Biochemist: This site on a glyoxalase/bleomycin resistance protein/dioxygenase from Pseudomonadota mixes acidic side chains with aromatic ones. How can a minibinder cover the rings while accommodating the charges?

The target: MNIDYIEFVASDFSSVMAFYGSVFGWEFEEWGEEYLAFSNAGLEGGFRKSKDKPVRGGTLVILLAKDMEALEATEKSVLEAGGTVTEHHEFPGGKRFHFLDPVGNELAVWTKRPIEE

The starting binder: SAANLSSAEIAELYRRLVYYLHEFFALRRQLRDDPGLSEEERARIRARMAEIKAINIEIIKALQ

Structural biologist: The structures and every shift in binding are computed, with no measurement to confirm them. The starting design is our running best, and all mutations are in the binder.

Biochemist: What about valine in place of Phe25 and histidine in place of Arg28?

Structural biologist: In helix 1, Phe25 lies across target Glu29, Ala37, Phe38, Ser39 and Glu44, while Arg28 binds Glu29 and the Phe28 backbone. Predicted binding is sharply reduced, with no reliable pose. Both replacements probably fall short of these partners.

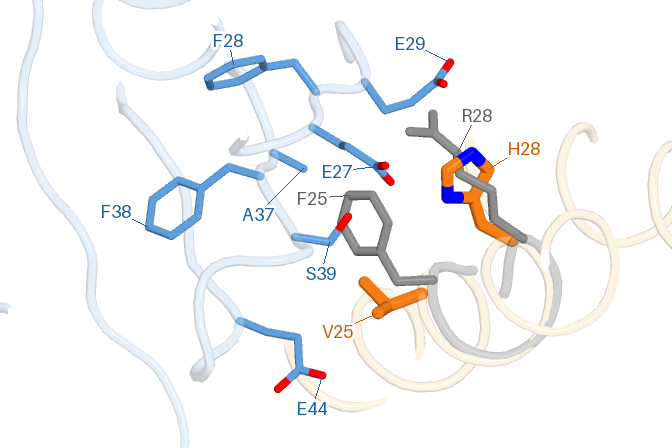
Binder positions 25 and 28 near target Glu29 and Phe38, with old side chains gray, new ones orange and target residues blue. Throughout, dashed lines are the polar contacts of just the one model drawn; the text follows the consensus of the predictions, so the two can differ.

Biochemist: Arginine in place of His22, alanine in place of Phe24?

Structural biologist: His22 hydrogen-bonds to target Asp4 and Glu44; Phe24 rests on Glu29 and Trp31. The mutant is predicted to bind worse, and its placement is uncertain. Alanine may leave Trp31 exposed.

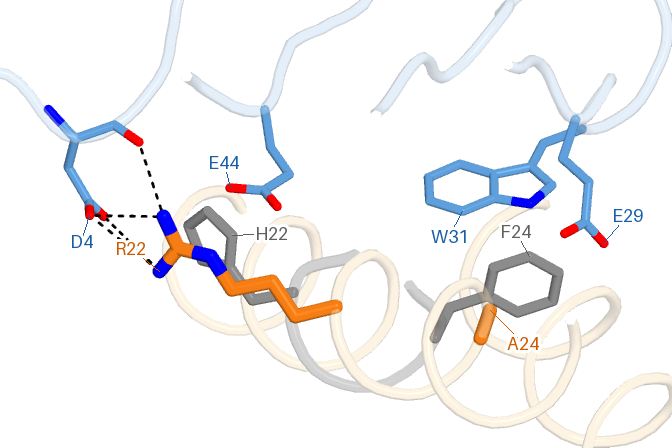
Binder Arg22 and Ala24 near target Asp4 and Trp31.

Biochemist: Lysine in place of Phe24, phenylalanine in place of Lys53?

Structural biologist: Both original residues touch target Trp31, and Lys53, in helix 2, pairs with Glu29. This greatly underperforms in silico, without a dependable pose. Ring and charge are seemingly not interchangeable.

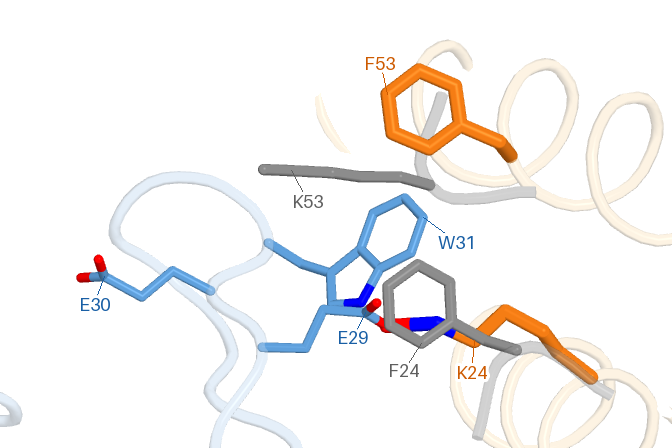
Binder Lys24 and Phe53 near target Glu29 and Trp31.

Biochemist: Leucine in place of Phe25, threonine in place of Arg29?

Structural biologist: Phe25 covers the target's strands, and Arg29 salt-bridges to target Glu44. The pair is predicted to diminish binding greatly. No clear arrangement emerges; losing a flat ring and a charge could each matter.

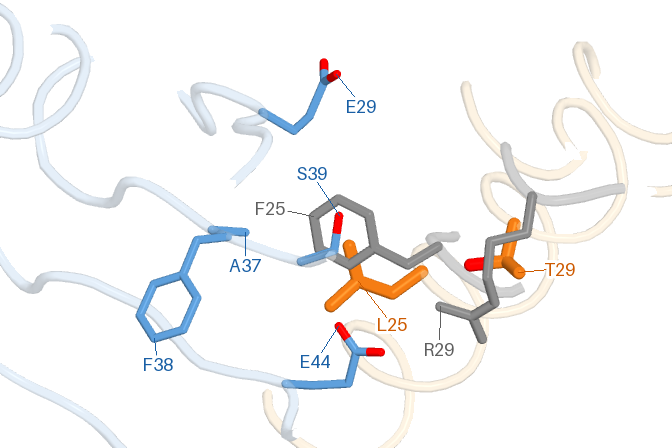
Binder Leu25 and Thr29 near target Phe38 and Glu44.

Biochemist: Tyrosine in place of Phe25, lysine in place of Asn56?

Structural biologist: Phe25 contacts target Ala37 through Ser39; Asn56 touches Trp31. These are expected to reduce affinity substantially. The docking is unresolved, but tyrosine's hydroxyl might crowd the strand.

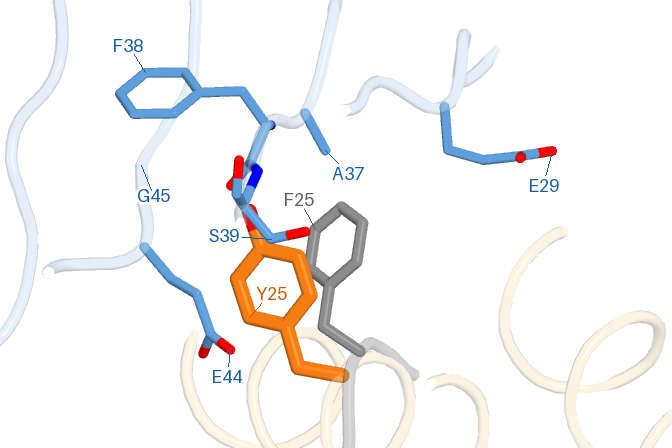
Binder Tyr25, overlaid on the earlier pose, near target Ser39.

Biochemist: Lysine in place of Leu21, serine in place of His22?

Structural biologist: Leu21 sits against target Trp31, Ala37 and Glu44; His22 bonds to Asp4 and Glu44. Predicted binding is essentially unchanged, so the running best stays. Lys21 reaches target Tyr5, the Phe38 backbone and the Glu44 charge, perhaps compensating as Ser22 lacks steady contact and binder Arg29 releases Glu44.

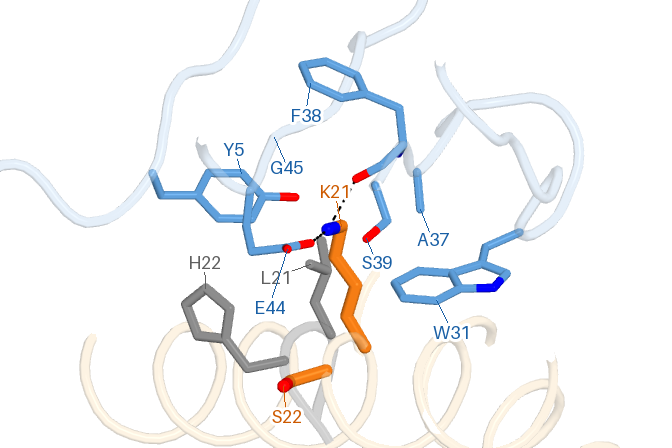
Binder Lys21 and Ser22 near target Tyr5 and Glu44.

Biochemist: Aspartate in place of both Phe25 and Lys53?

Structural biologist: Both original side chains meet target Glu29. The mutant is predicted to bind far worse and cannot be placed reliably. Added carboxylates would plausibly repel this acidic surface.

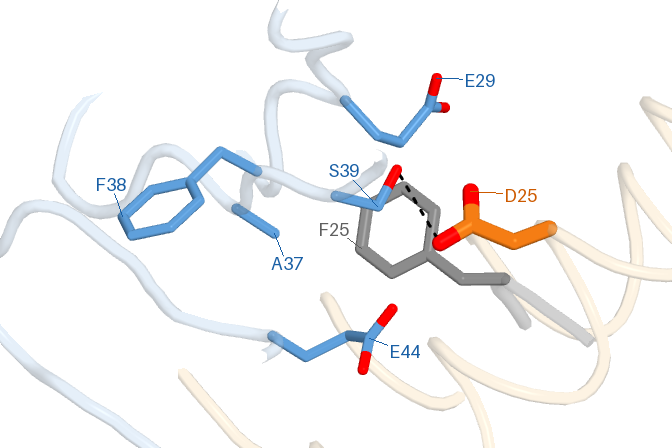
Binder Asp25 near target Glu29 and Glu44.

Biochemist: Threonine in place of Phe25, lysine in place of Arg32?

Structural biologist: Phe25 lies on the strands, and Arg32 pairs with target Glu27. Predicted binding is reduced, with the pose in doubt. Lysine keeps the charge, making the missing ring the likelier cause.

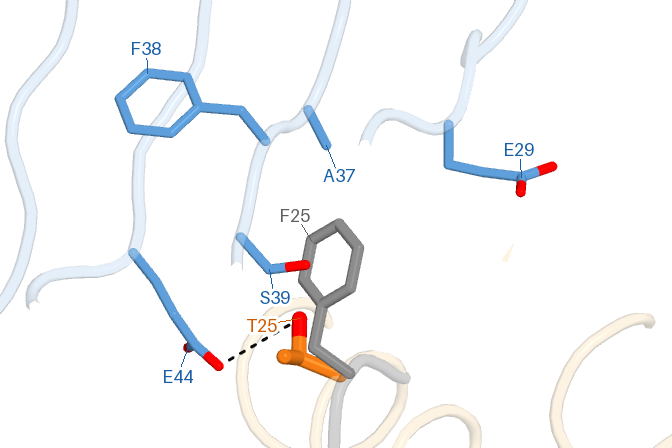
Binder Thr25 near target Ala37 and Phe38.

Biochemist: Threonine in place of Phe25 again, with histidine in place of Arg29?

Structural biologist: Both original residues contact target Glu44. This underperforms in silico, with no trustworthy pose. Threonine covers little surface, and largely neutral histidine probably cannot sustain the salt bridge.

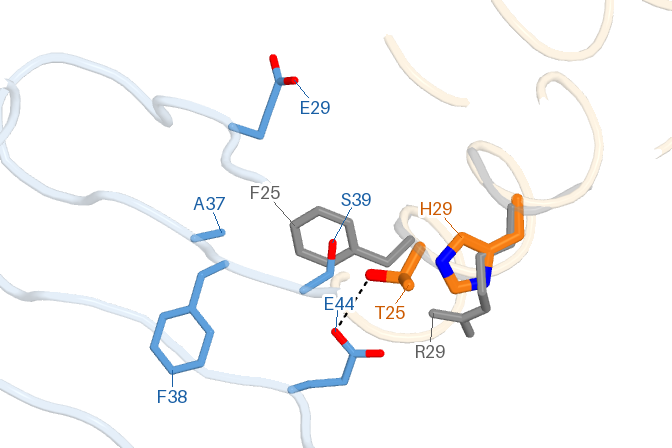
Binder Thr25 and His29 near target Ser39 and Glu44.

Biochemist: Lysine in place of His22, glutamine in place of Asn56?

Structural biologist: His22 bonds to target Asp4 and Glu44, and Asn56 touches Trp31. Together the mutations are predicted to boost binding, making this the running best. Lys22 salt-bridges to Asp4, and Gln56 stays on Trp31. A full positive charge may suit that acidic spot, though either mutation could contribute, and binder Phe24 and Ile60 slip off Trp31.

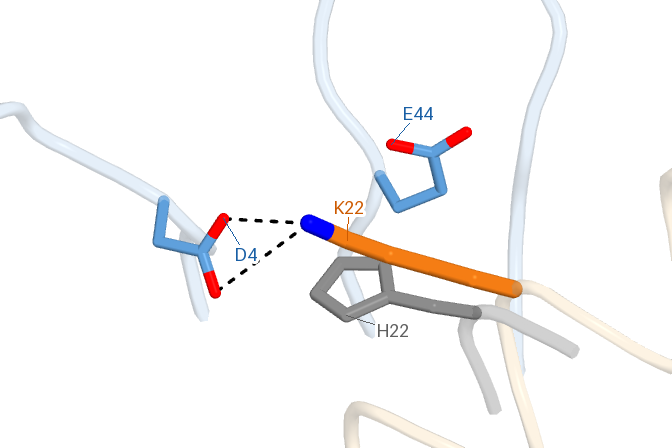
Binder Lys22 near target Asp4 and Glu44.

Biochemist: From there, leucine in place of both Ile57 and Ile60?

Structural biologist: In helix 2, Ile57 meets target Trp31 and Gly32, and Ile60 meets Tyr35. The mutant is predicted to bind worse. Leu57 loses Gly32, while Leu60 adds Trp31. With size conserved, side-chain branching may matter.

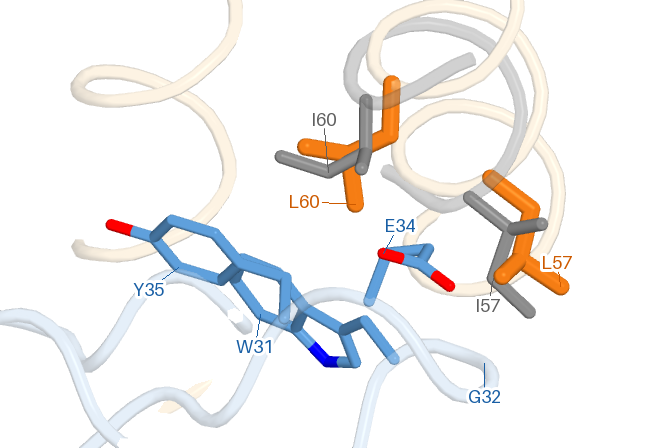
Binder Leu57 and Leu60 near target Trp31 and Tyr35.

Biochemist: Methionine in place of Leu21, valine in place of Gln56?

Structural biologist: Leu21 now touches target Tyr5, Trp31, Ala37 and Glu44; Gln56 touches Trp31. The pair is expected to reduce affinity. Met21 trades Glu44 for Gly45, and Val56 retains Trp31. Binder Arg28 loses target Glu27, but another salt bridge forms, so the contacts offer no clear explanation.

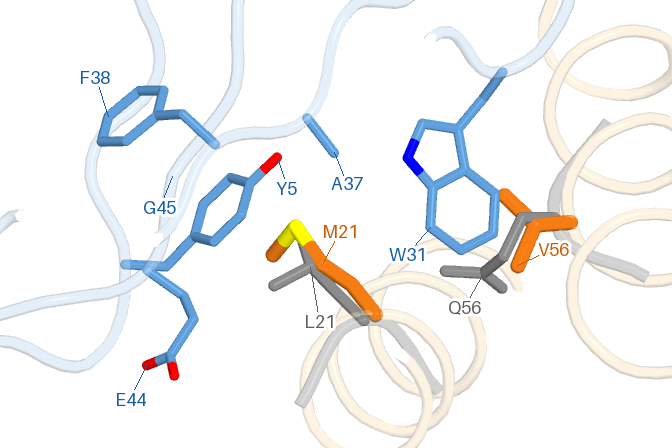
Binder Met21 and Val56 near target Trp31 and Gly45.

Biochemist: Lysine in place of Leu21, glutamine in place of Phe25?

Structural biologist: Leu21 adjoins target Trp31, and Phe25 now spans Phe28 and Ala37 through Ser39. Predicted binding is greatly reduced, and the pose is unsettled. Lys21 is tolerated in an earlier mutant, so suspicion falls on glutamine.

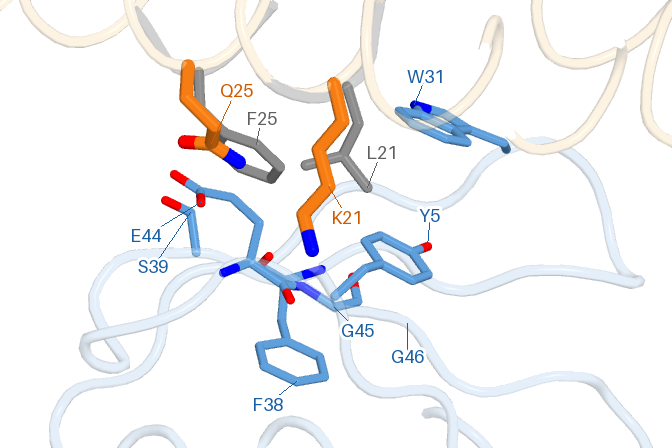
Binder Lys21 and Gln25, overlaid on the earlier pose, near target Trp31 and Phe38.

Biochemist: Phenylalanine in place of Leu21, methionine in place of Arg28?

Structural biologist: Leu21 nestles by target Tyr5 and Trp31; Arg28 now bridges Glu27 and Glu29. This markedly underperforms in silico, lacking a convincing pose. Methionine cannot form salt bridges, and the ring may be too bulky.

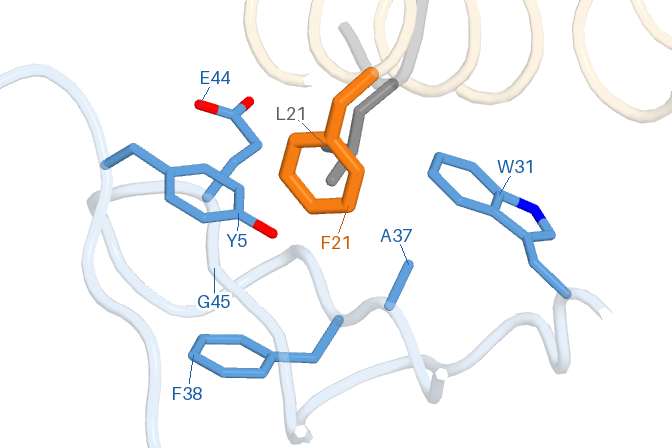
Binder Phe21 near target Tyr5 and Trp31.

Biochemist: Leucine in place of Phe25, threonine in place of Ile57?

Structural biologist: Phe25 covers the strands, and Ile57 covers target Trp31 and Gly32. The mutant is predicted to bind much worse. Its position is uncertain, but both mutations shed nonpolar surface, probably loosening the fit.

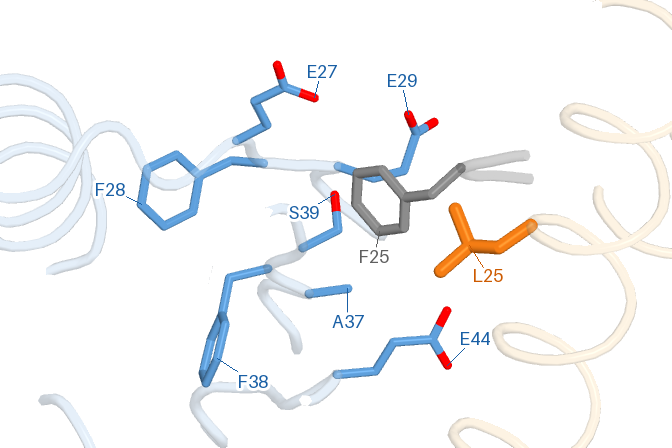
Binder Leu25 near target Phe28 and Phe38.

Biochemist: Tyrosine in place of Phe24, lysine in place of Ile57?

Structural biologist: Phe24 leans on target Glu29, Ile57 on Trp31 and Gly32. These are predicted to diminish binding. Tyr24 adds a hydrogen bond to Glu29 and Lys57 keeps both neighbors, but binder Arg28 loses target Glu27. Burying a charge beside Trp31 may also be costly.

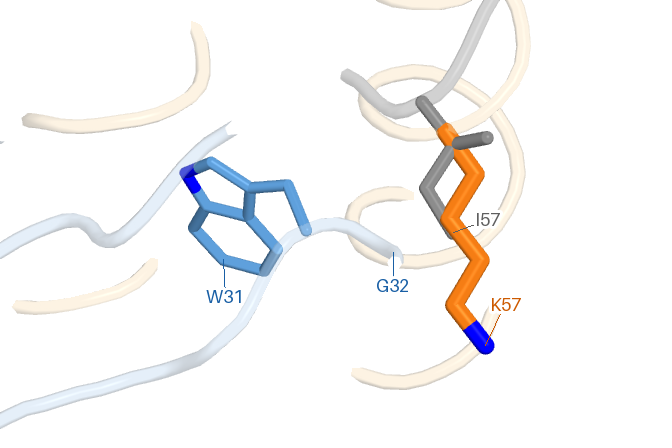
Binder Lys57 near target Trp31 and Gly32.

Biochemist: Tyrosine in place of Phe25, glutamine in place of Arg28?

Structural biologist: Both original residues contact target Phe28, and Arg28 also holds Glu27 and Glu29. Predicted binding is heavily reduced, with no credible pose. Lost charge pairing and an ill-fitting hydroxyl are both plausible causes.

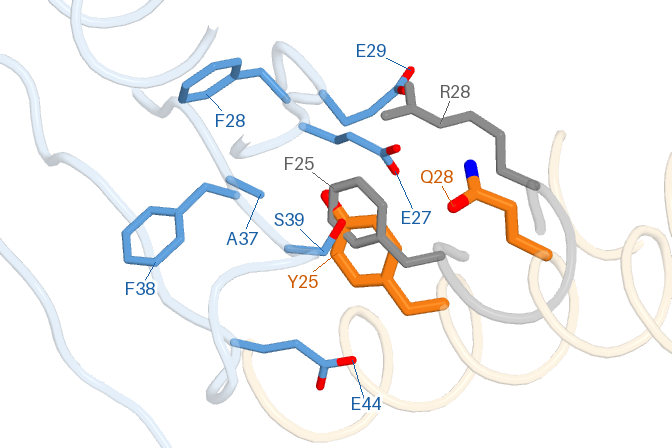
Binder Tyr25 and Gln28 near target Glu27 and Glu29.

Biochemist: Leucine in place of Phe25, arginine in place of Lys53?

Structural biologist: Phe25 lies on the strands; Lys53 binds target Glu29 and the Glu30 backbone. The pair is expected to reduce affinity severely, and docking is ambiguous. Arginine preserves the charge, again suggesting that the ring matters.

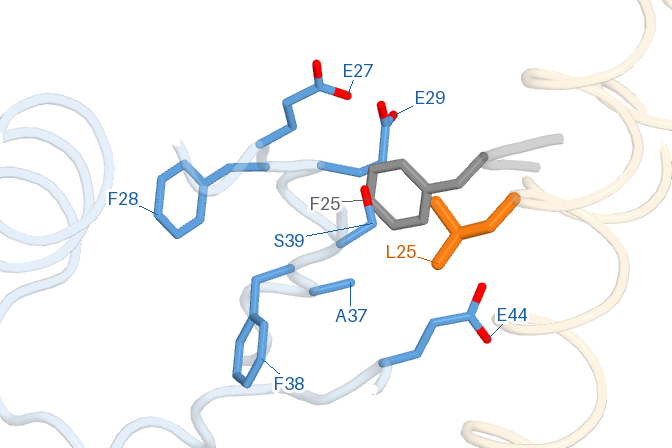
Binder Leu25 near target Ala37 and Ser39.

Biochemist: Threonine in place of Leu21, valine in place of Ile60?

Structural biologist: Leu21 touches target Tyr5, Trp31, Ala37 and Glu44; Ile60 touches Tyr35. Predicted binding is greatly improved, giving a new running best. Thr21 hydrogen-bonds to Trp31, and Val60 meets Trp31, Glu34 and Tyr35. Binder Lys22 gains a salt bridge to Glu44, and Phe24 returns to Trp31 as Leu17 leaves it. Smaller side chains may let the helices settle closer, though neither mutation is isolated.

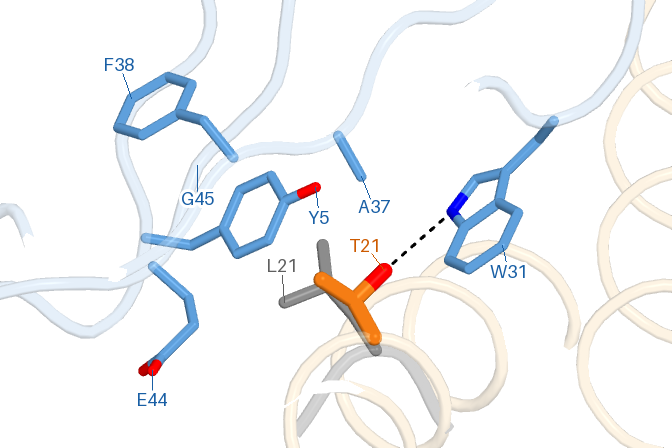
Binder Thr21 near target Tyr5 and Trp31.

Biochemist: Which design is best overall?

Structural biologist: That one, carrying Thr21, Lys22, Gln56 and Val60. Its interface is modelled with confidence, and it far outperforms the start in silico.

Its sequence: SAANLSSAEIAELYRRLVYYTKEFFALRRQLRDDPGLSEEERARIRARMAEIKAIQIEIVKALQ

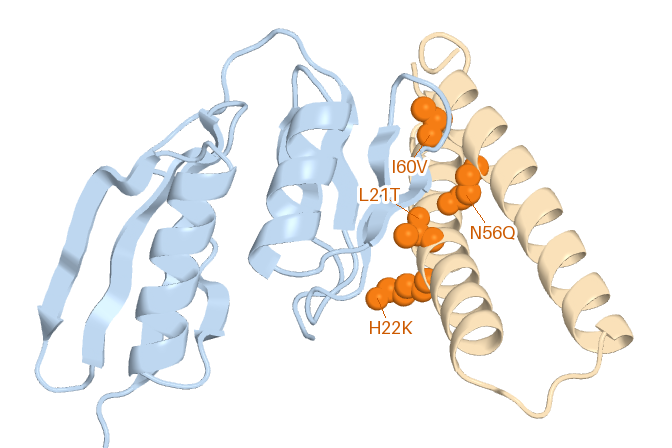
The final complex, with the target pale blue, the binder pale orange and side chains differing from the start as orange spheres.

Biochemist: What does this target want from a binder?

Structural biologist: With mutations always paired, individual preferences are inferences. The predictions favor phenylalanine at binder position 25, flat against the strands; every mutant replacing it fares worse, even with tyrosine. They favor positive charges facing the target's acids: Lys22 toward Asp4 and Glu44, Arg28 and Arg32 toward Glu27, and Arg28 and Lys53 toward Glu29. Around target Trp31 they favor nonpolar Phe24, Ile57 and compact Val60, alongside Gln56 and a small hydrogen-bonding threonine at 21. They argue against added carboxylates, an uncharged residue at 28, a bulky ring at 21 and polar side chains at 57.